# Substitutions in a minibinder against thioredoxin

The target is thioredoxin from Bacillota.

Target sequence: MAVQHFNQASFNDAISNNKVVLVDFWATWCGPCRMLAPVIEQLGAQYEGKVVVGKVDTDEQPALAMQFGIMSIPTVILFKDGKEVERKVGVMPAQAYTQMLDAAL

Starting binder sequence: DNYYEEKEYEIEGYTLSFIPLPKFEGRRVYQFIFKFKGVDIILLIIEGKPLEVWYGKNAKFTEKDLKELEELVEKIEPTLEEIVKENQ

Predicted complex (target, then binder):
């Protein structure tokens, strides 16, 4: 619903047009990524209208993964004003992300 | 403190972050993360399952690196299990 699936163009648009963007870098083969997926969906719903929440499939978007030096997945990156300000590697409880997002808003 | 119990352990010269995660599919889940040769390695201990080792496809590990990683994980696993038991 609120979670976008980015390609290069839509990613560029999101970080250019929105003050706060949260991006989950993932892949279908990644077990821990599947554990994180419901948390990302929750964040998308909870922060609708305040934060653009999106996902990048690293197999489909290898250039984006390379651009941000994604060496392990899942990796969640917080963008503020078009710039990376924080990243979390691995699975985190929803609270780790909500604390980070609230501080950025 | 933070609202989740994230801890660090020094094991075999590595700094491992540790976090118990919410249950997934009815199973307790524990995550350790450390850097091995510049790559974040995710170790998952899921109740009733063998330890899982996760890292990204862009990690360009040699066969020697993979052997070293395997041996390291085998060596530290009993310590990881002790930590998990202390947090159950």

All structures and binding changes described here are computed predictions, not experimental observations.

Trial 1. Changing the starting binder's lysine 57 to arginine and leucine 66 to lysine is predicted to strengthen binding. Like lysine, loop residue Arg57 lies against target Trp29 and forms a salt bridge with target Asp59, a pairing that suits a long, positive side chain. Helix position 66 makes no lasting target contact. Neither substitution can be credited alone, and both enter the reference, the best design so far.

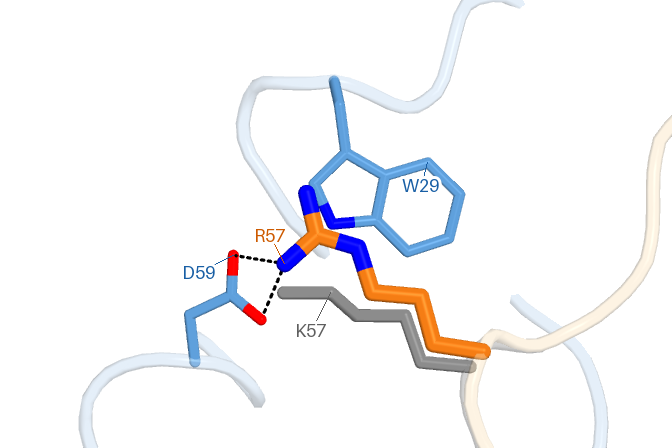
Lysine 57 to arginine beside target Trp29 and Asp59, with the old side chain gray, the new orange and target residues blue. The close-ups each come from a single predicted structure, whose polar contacts are dashed; the text goes by what most predictions agree on, which may be fewer bonds.

Trial 2. Substituting tyrosine 3 to glutamine, leucine 21 to phenylalanine, leucine 44 to isoleucine and arginine 57 to lysine is expected to reduce affinity sharply. Gln3 gains a hydrogen bond to target Gln99, and Phe21 still covers target Val91, Met92 and Pro93, but Ile44 loses target Pro32. These modest shifts do not explain so large a drop. The reference stands.

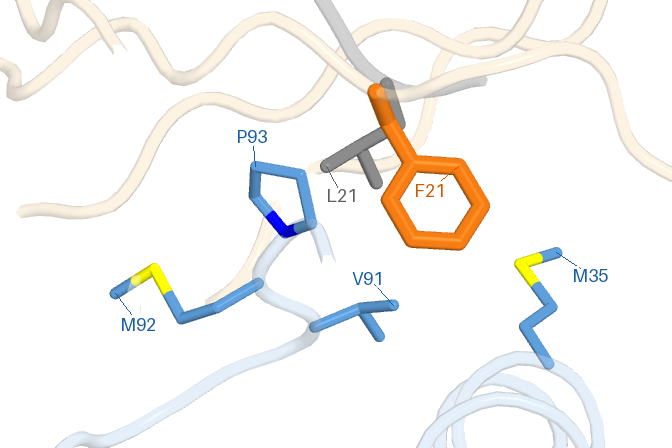
Leucine 21 to phenylalanine, with target Met35, Val91, Met92 and Pro93.

Trial 3. Changing phenylalanine 24 to tyrosine, arginine 28 to lysine and asparagine 58 to glycine leaves predicted binding about the same. Among these loop residues, Tyr24 keeps target Met35 but loses Arg34, Gly58 gives up a hydrogen bond to target Ile70, and position 28 stays off the interface. The lost contacts seem dispensable, but nothing is carried forward.

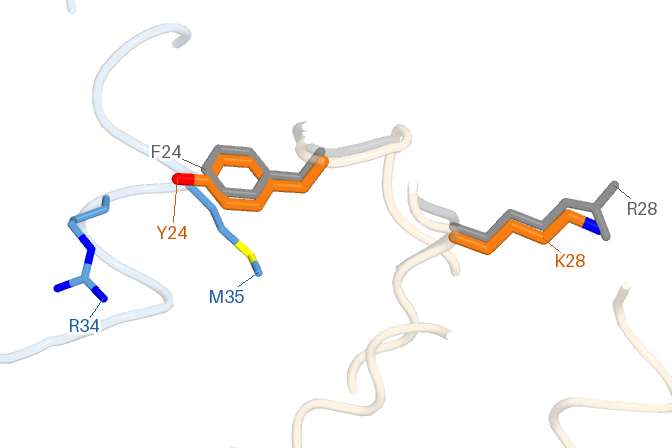
Phenylalanine 24 to tyrosine and arginine 28 to lysine, with target Arg34 and Met35.

Trial 4. Together, aspartate 1 to arginine, tyrosine 3 to histidine and phenylalanine 24 to alanine are predicted to weaken binding. The Phe24 ring rests on target Arg34 and Met35, whereas alanine hardly reaches Met35, and neither new N-terminal residue engages the target firmly. Lost nonpolar cover over Met35 is a plausible cause. The variant is set aside.

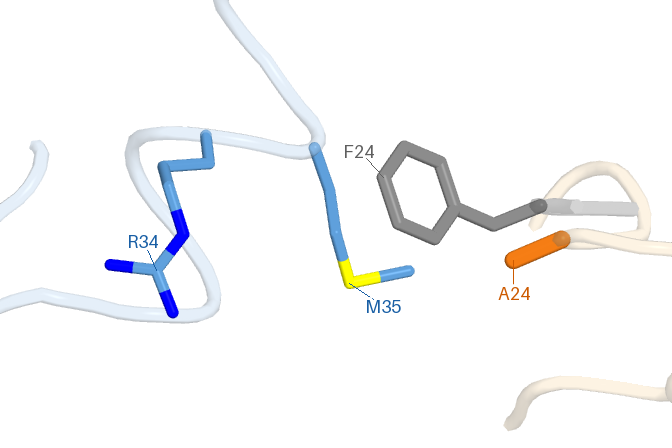
Phenylalanine 24 to alanine, with target Arg34 and Met35.

Trial 5. Combining leucine 21 to isoleucine, phenylalanine 24 to valine, aspartate 40 to glutamate and leucine 44 to serine is expected to reduce affinity greatly. The variant cannot be placed reliably on the target, so its contacts are unknown. In the reference, which is retained, Phe24 and Leu44 both press on target Met35, and shrinking both may expose that hydrophobic side chain.

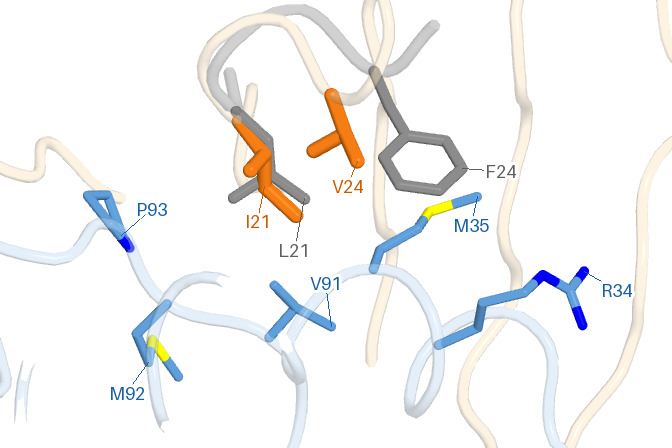
Leucine 21 to isoleucine and phenylalanine 24 to valine, with target Arg34, Met35, Val91, Met92 and Pro93.

Trial 6. With proline 22 to threonine, valine 39 to glutamate and aspartate 40 to isoleucine, binding is predicted to weaken severely. No trustworthy bound structure emerges, and the reference stays. There, Pro22 meets target Pro93, Val39 grazes target Met71 and Ser72, and the Asp40 backbone hydrogen-bonds to Ser72. A charge beside nonpolar Met71 may be costly, though any of the three substitutions could be responsible.

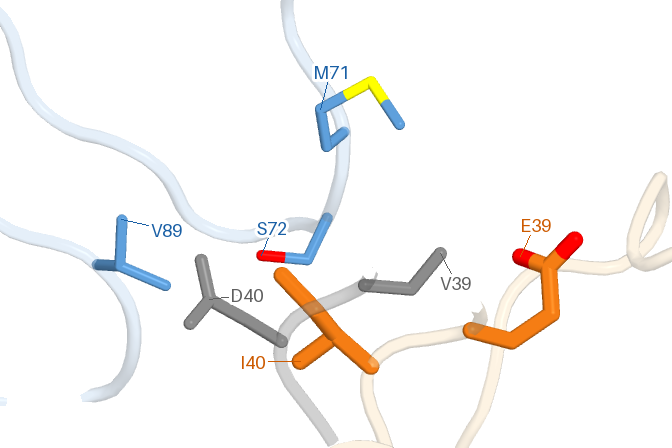
Aspartate 40 to isoleucine and valine 39 to glutamate, with target Met71, Ser72 and Val89.

Trial 7. Changing tyrosine 4 to tryptophan, isoleucine 19 to methionine, isoleucine 33 to leucine and isoleucine 42 to glycine is expected to reduce affinity by a wide margin. The new contacts are uncertain. In the reference, Tyr4 and Ile19 share target Pro93, where a larger ring might not fit. Glycine could also destabilize the strand carrying position 42. None is kept.

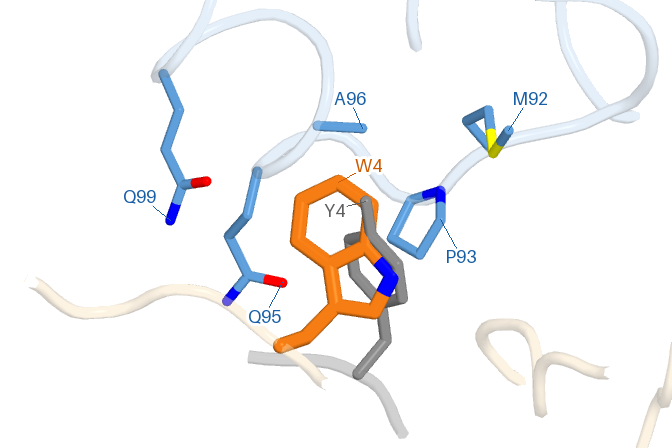
Tyrosine 4 to tryptophan, with target Met92, Pro93, Gln95, Ala96 and Gln99.

Trial 8. Pairing asparagine 58 to glycine with glutamate 70 to lysine has little effect on expected affinity. Position 58 trades its hydrogen bond to the target's Ile70 backbone for a glancing contact with Met71, while binder Ile42 settles against target Gly90. The binder's own position 70, in the helix, has no stable partner on the target. The reference is unchanged.

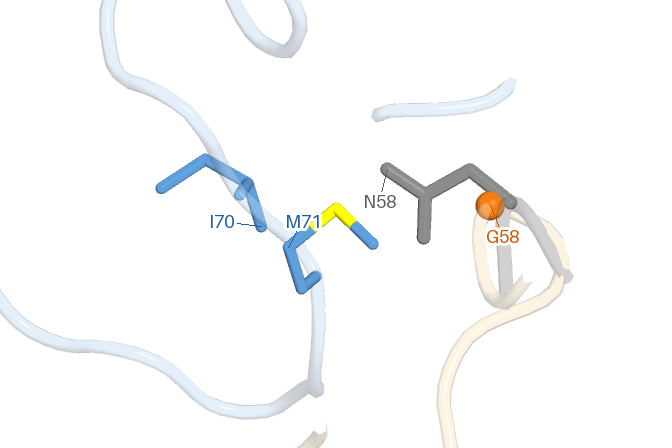
Asparagine 58 to glycine, with target Ile70 and Met71.

Trial 9. On its own, asparagine 58 to glycine leaves predicted binding essentially level. The same hydrogen bond disappears, and binder Ile42 again meets target Gly90. Either the bond contributes little, as is common when water can replace it, or the new packing compensates. The substitution is not adopted here.

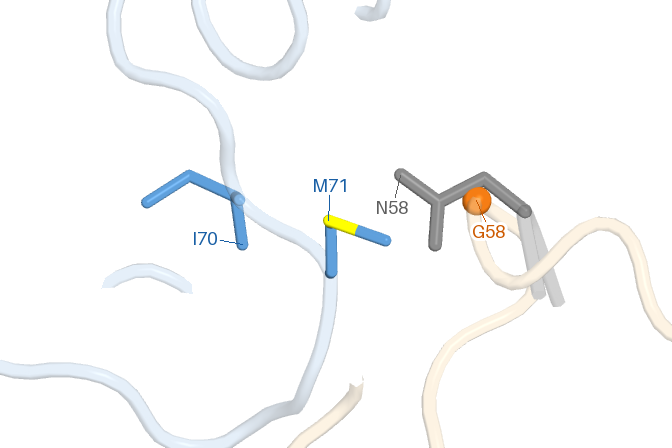
Asparagine 58 to glycine near target Ile70 and Met71.

Trial 10. Aspartate 40 to glutamate is expected neither to enhance nor to reduce affinity appreciably. Both side chains lie against target Val89, and the hydrogen bond to target Ser72 comes from the binder's backbone, which probably explains why an extra methylene is tolerated. This substitution alone therefore does not account for trial 5. The reference keeps Asp40.

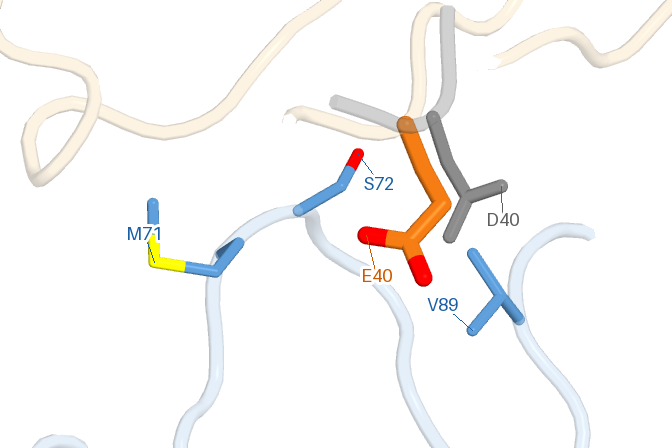
Aspartate 40 to glutamate, with target Met71, Ser72 and Val89.

Trial 11. Tyrosine 3 to phenylalanine makes no clear difference to predicted binding. Phe3 leans on target Gln95, where tyrosine has no persistent contact, so an added contact need not bring a benefit. The reference remains as it is.

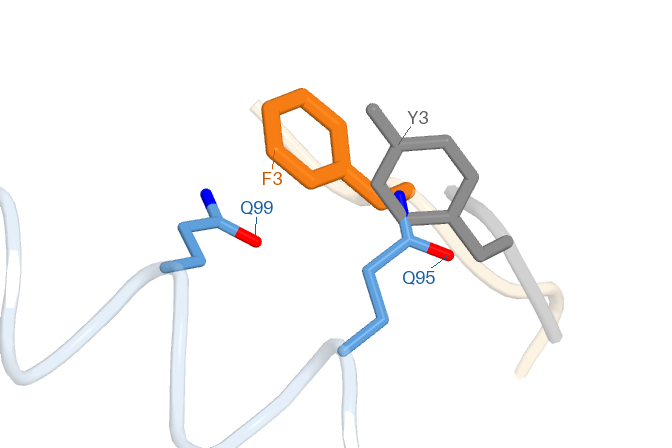
Tyrosine 3 to phenylalanine, with target Gln95 and Gln99.

Trial 12. Substituting aspartate 1 to histidine, phenylalanine 24 to tyrosine, glutamine 31 to valine and leucine 44 to lysine is predicted to weaken binding drastically. Without a dependable model of this complex, only the old contacts offer clues. Valine's side chain cannot reproduce the hydrogen bond from Gln31 to the target's Val91 backbone, and lysine would bring charge to nonpolar target Pro32 and Met35. Either could matter, and the variant is discarded.

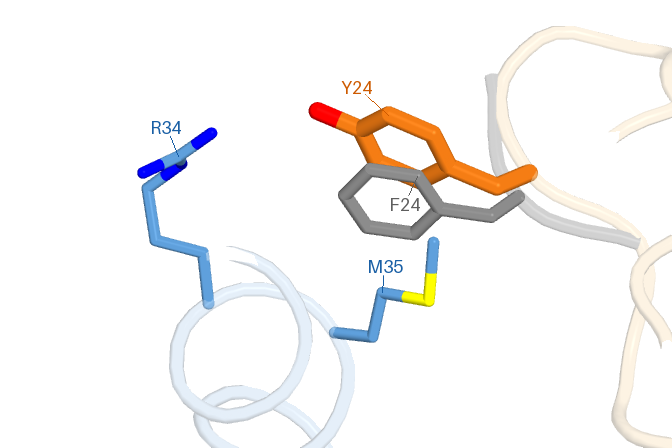
Phenylalanine 24 to tyrosine, with the variant superimposed on the reference's pose beside target Arg34 and Met35.

Trial 13. The combination of tyrosine 3 to asparagine, phenylalanine 24 to tyrosine, asparagine 58 to glycine and valine 73 to alanine is expected to enhance affinity. Asn3 brushes target Gln95, Tyr24 holds target Met35, Gly58 loses its hydrogen bond, and Ala73 lies outside the interface. Binder Ile42 gains target Gly90 while binder Leu21 loses target Met92. Tyr24 and Gly58 also appear in the neutral trial 3, hinting at a role for position 3 or 73, but the contacts give no clear reason. This becomes the reference.

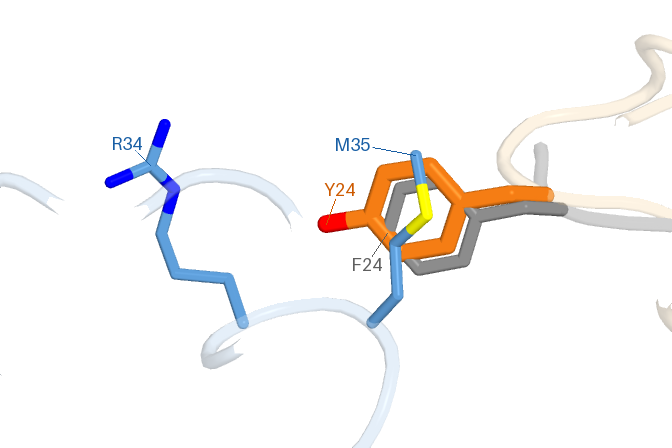
Phenylalanine 24 to tyrosine, with target Arg34 and Met35.

Trial 14. Asparagine 2 to leucine with alanine 59 to isoleucine is predicted to weaken binding. Leu2 loses a faint contact with target Gln95, while Ile59 sits more fully against target Met71 than alanine does. Bulkier hydrophobic residues may disturb these loops, but their effects cannot be separated. Neither is retained.

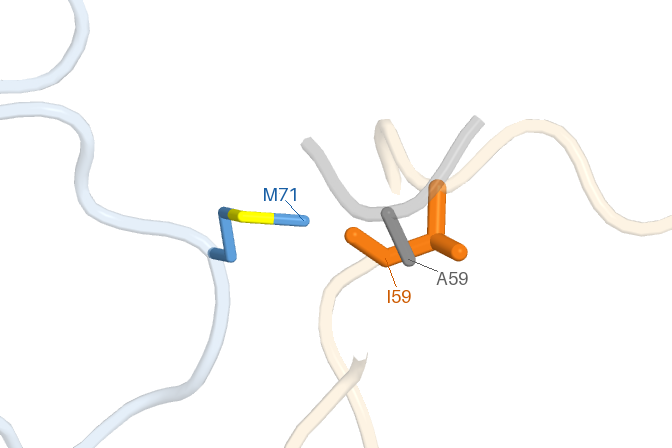
Alanine 59 to isoleucine, with target Met71.

Trial 15. After glutamate 74 to aspartate, expected affinity is much the same. This helix position keeps its charge and engages the target in neither form. Binder Tyr4 picks up target Met92 without evident benefit, and the reference stands.

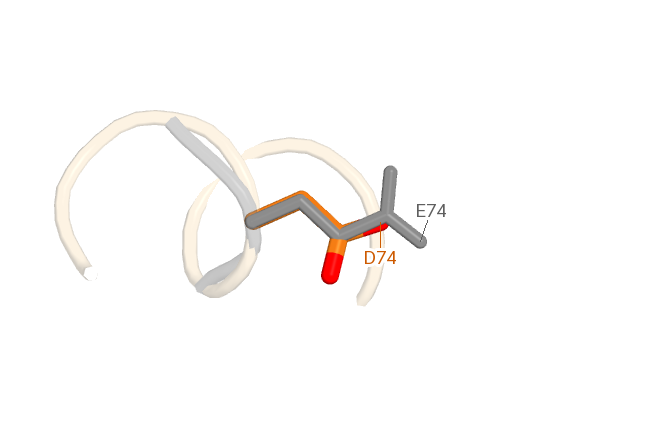
Glutamate 74 to aspartate, with no target residue near enough to show.

Trial 16. Leucine 44 to isoleucine leaves predicted binding roughly unchanged. Leucine reaches from its strand to target Pro32 and Met35, whereas isoleucine here keeps only Pro32. A hydrophobic residue of equal size apparently suffices, so this substitution alone does not explain trial 2. Leu44 stays in the reference.

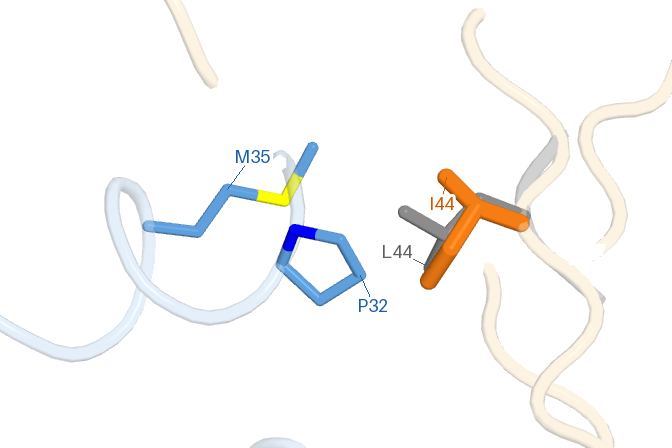
Leucine 44 to isoleucine, with target Pro32 and Met35.

Trial 17. Changing phenylalanine 36 to tryptophan, glutamate 71 to lysine and glutamate 74 to aspartate is predicted to strengthen binding. None of these residues contacts the target consistently, before or after, so the interface offers no explanation. Since Asp74 alone is neutral, strand residue Trp36 or helix residue Lys71 probably contributes, perhaps through the binder's fold. All three join the reference.

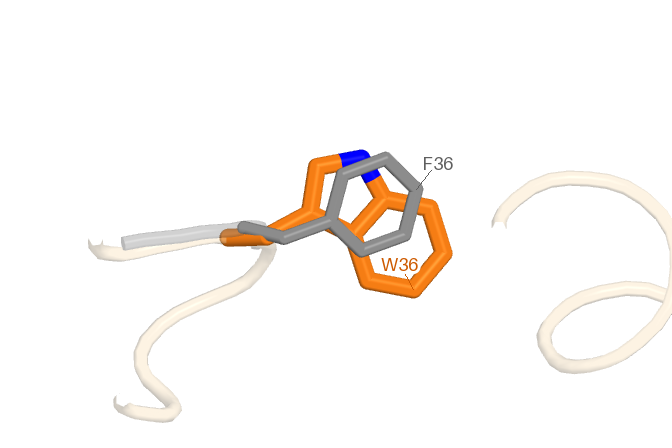
Phenylalanine 36 to tryptophan, with no target residue close enough to draw.

Trial 18. Proline 20 to threonine is expected to enhance affinity. Neither residue makes sustained target contact, but this strand position lies between binder Ile19 and Leu21, which both do. Threonine restores a backbone NH and suits a β-strand better than proline, so it may help position those neighbours. The substitution is kept.

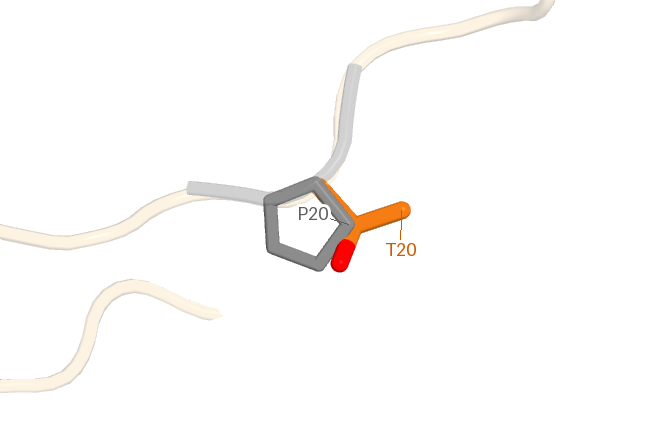
Proline 20 to threonine, with no target residue within drawing range.

The design from trial 18 is the best overall, and is predicted to bind far more strongly than the starting binder. It carries the substitutions from trials 1, 13, 17 and 18, and its interface is modelled with confidence.

Final binder sequence: DNNYEEKEYEIEGYTLSFITLPKYEGRRVYQFIFKWKGVDIILLIIEGKPLEVWYGRGAKFTEKDKKELEKLADKIEPTLEEIVKENQ

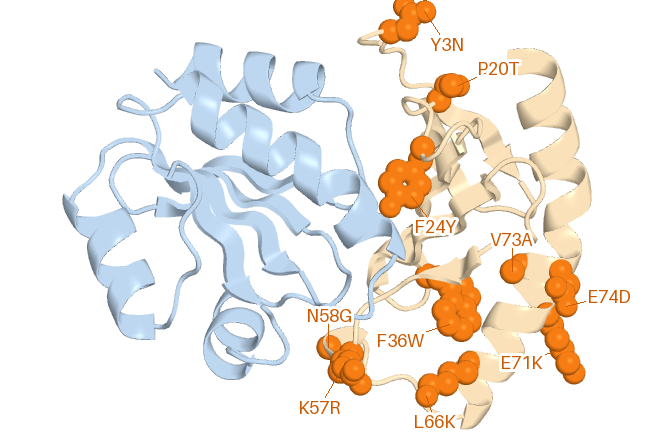
The final complex, with the target pale blue, the binder pale orange and side chains that differ from the start as orange spheres.

The predictions favor a binder that covers two largely nonpolar patches on this thioredoxin. At one, binder Tyr24, Val29, Leu44 and Ile46 surround target Met35, while binder Trp54 spans target Trp29 through Pro32. Position 24 accepts phenylalanine or tyrosine, and position 44 leucine or isoleucine. At the other, binder Tyr4, Ile19, Leu21, Pro22 and Ile42 lay aromatic and aliphatic side chains along target Val89 through Pro93.

The favored designs also keep hydrogen bonds from the Gln31 side chain to target Val91, and from the Asp40 and Gly56 backbones to target Ser72 and Met71, respectively. Either acidic residue serves at position 40, and a long, positive residue at 57 pairs with target Trp29 and Asp59. Some of these roles, including that of Trp54, rest on the modelled structure alone.

Away from direct contact, the predictions favor threonine over proline at position 20. They disfavor combinations that put a small residue at 24, a polar or charged one at 44, valine at 31, glutamate at 39 with isoleucine at 40, or glycine at 42, although none of these is tested alone.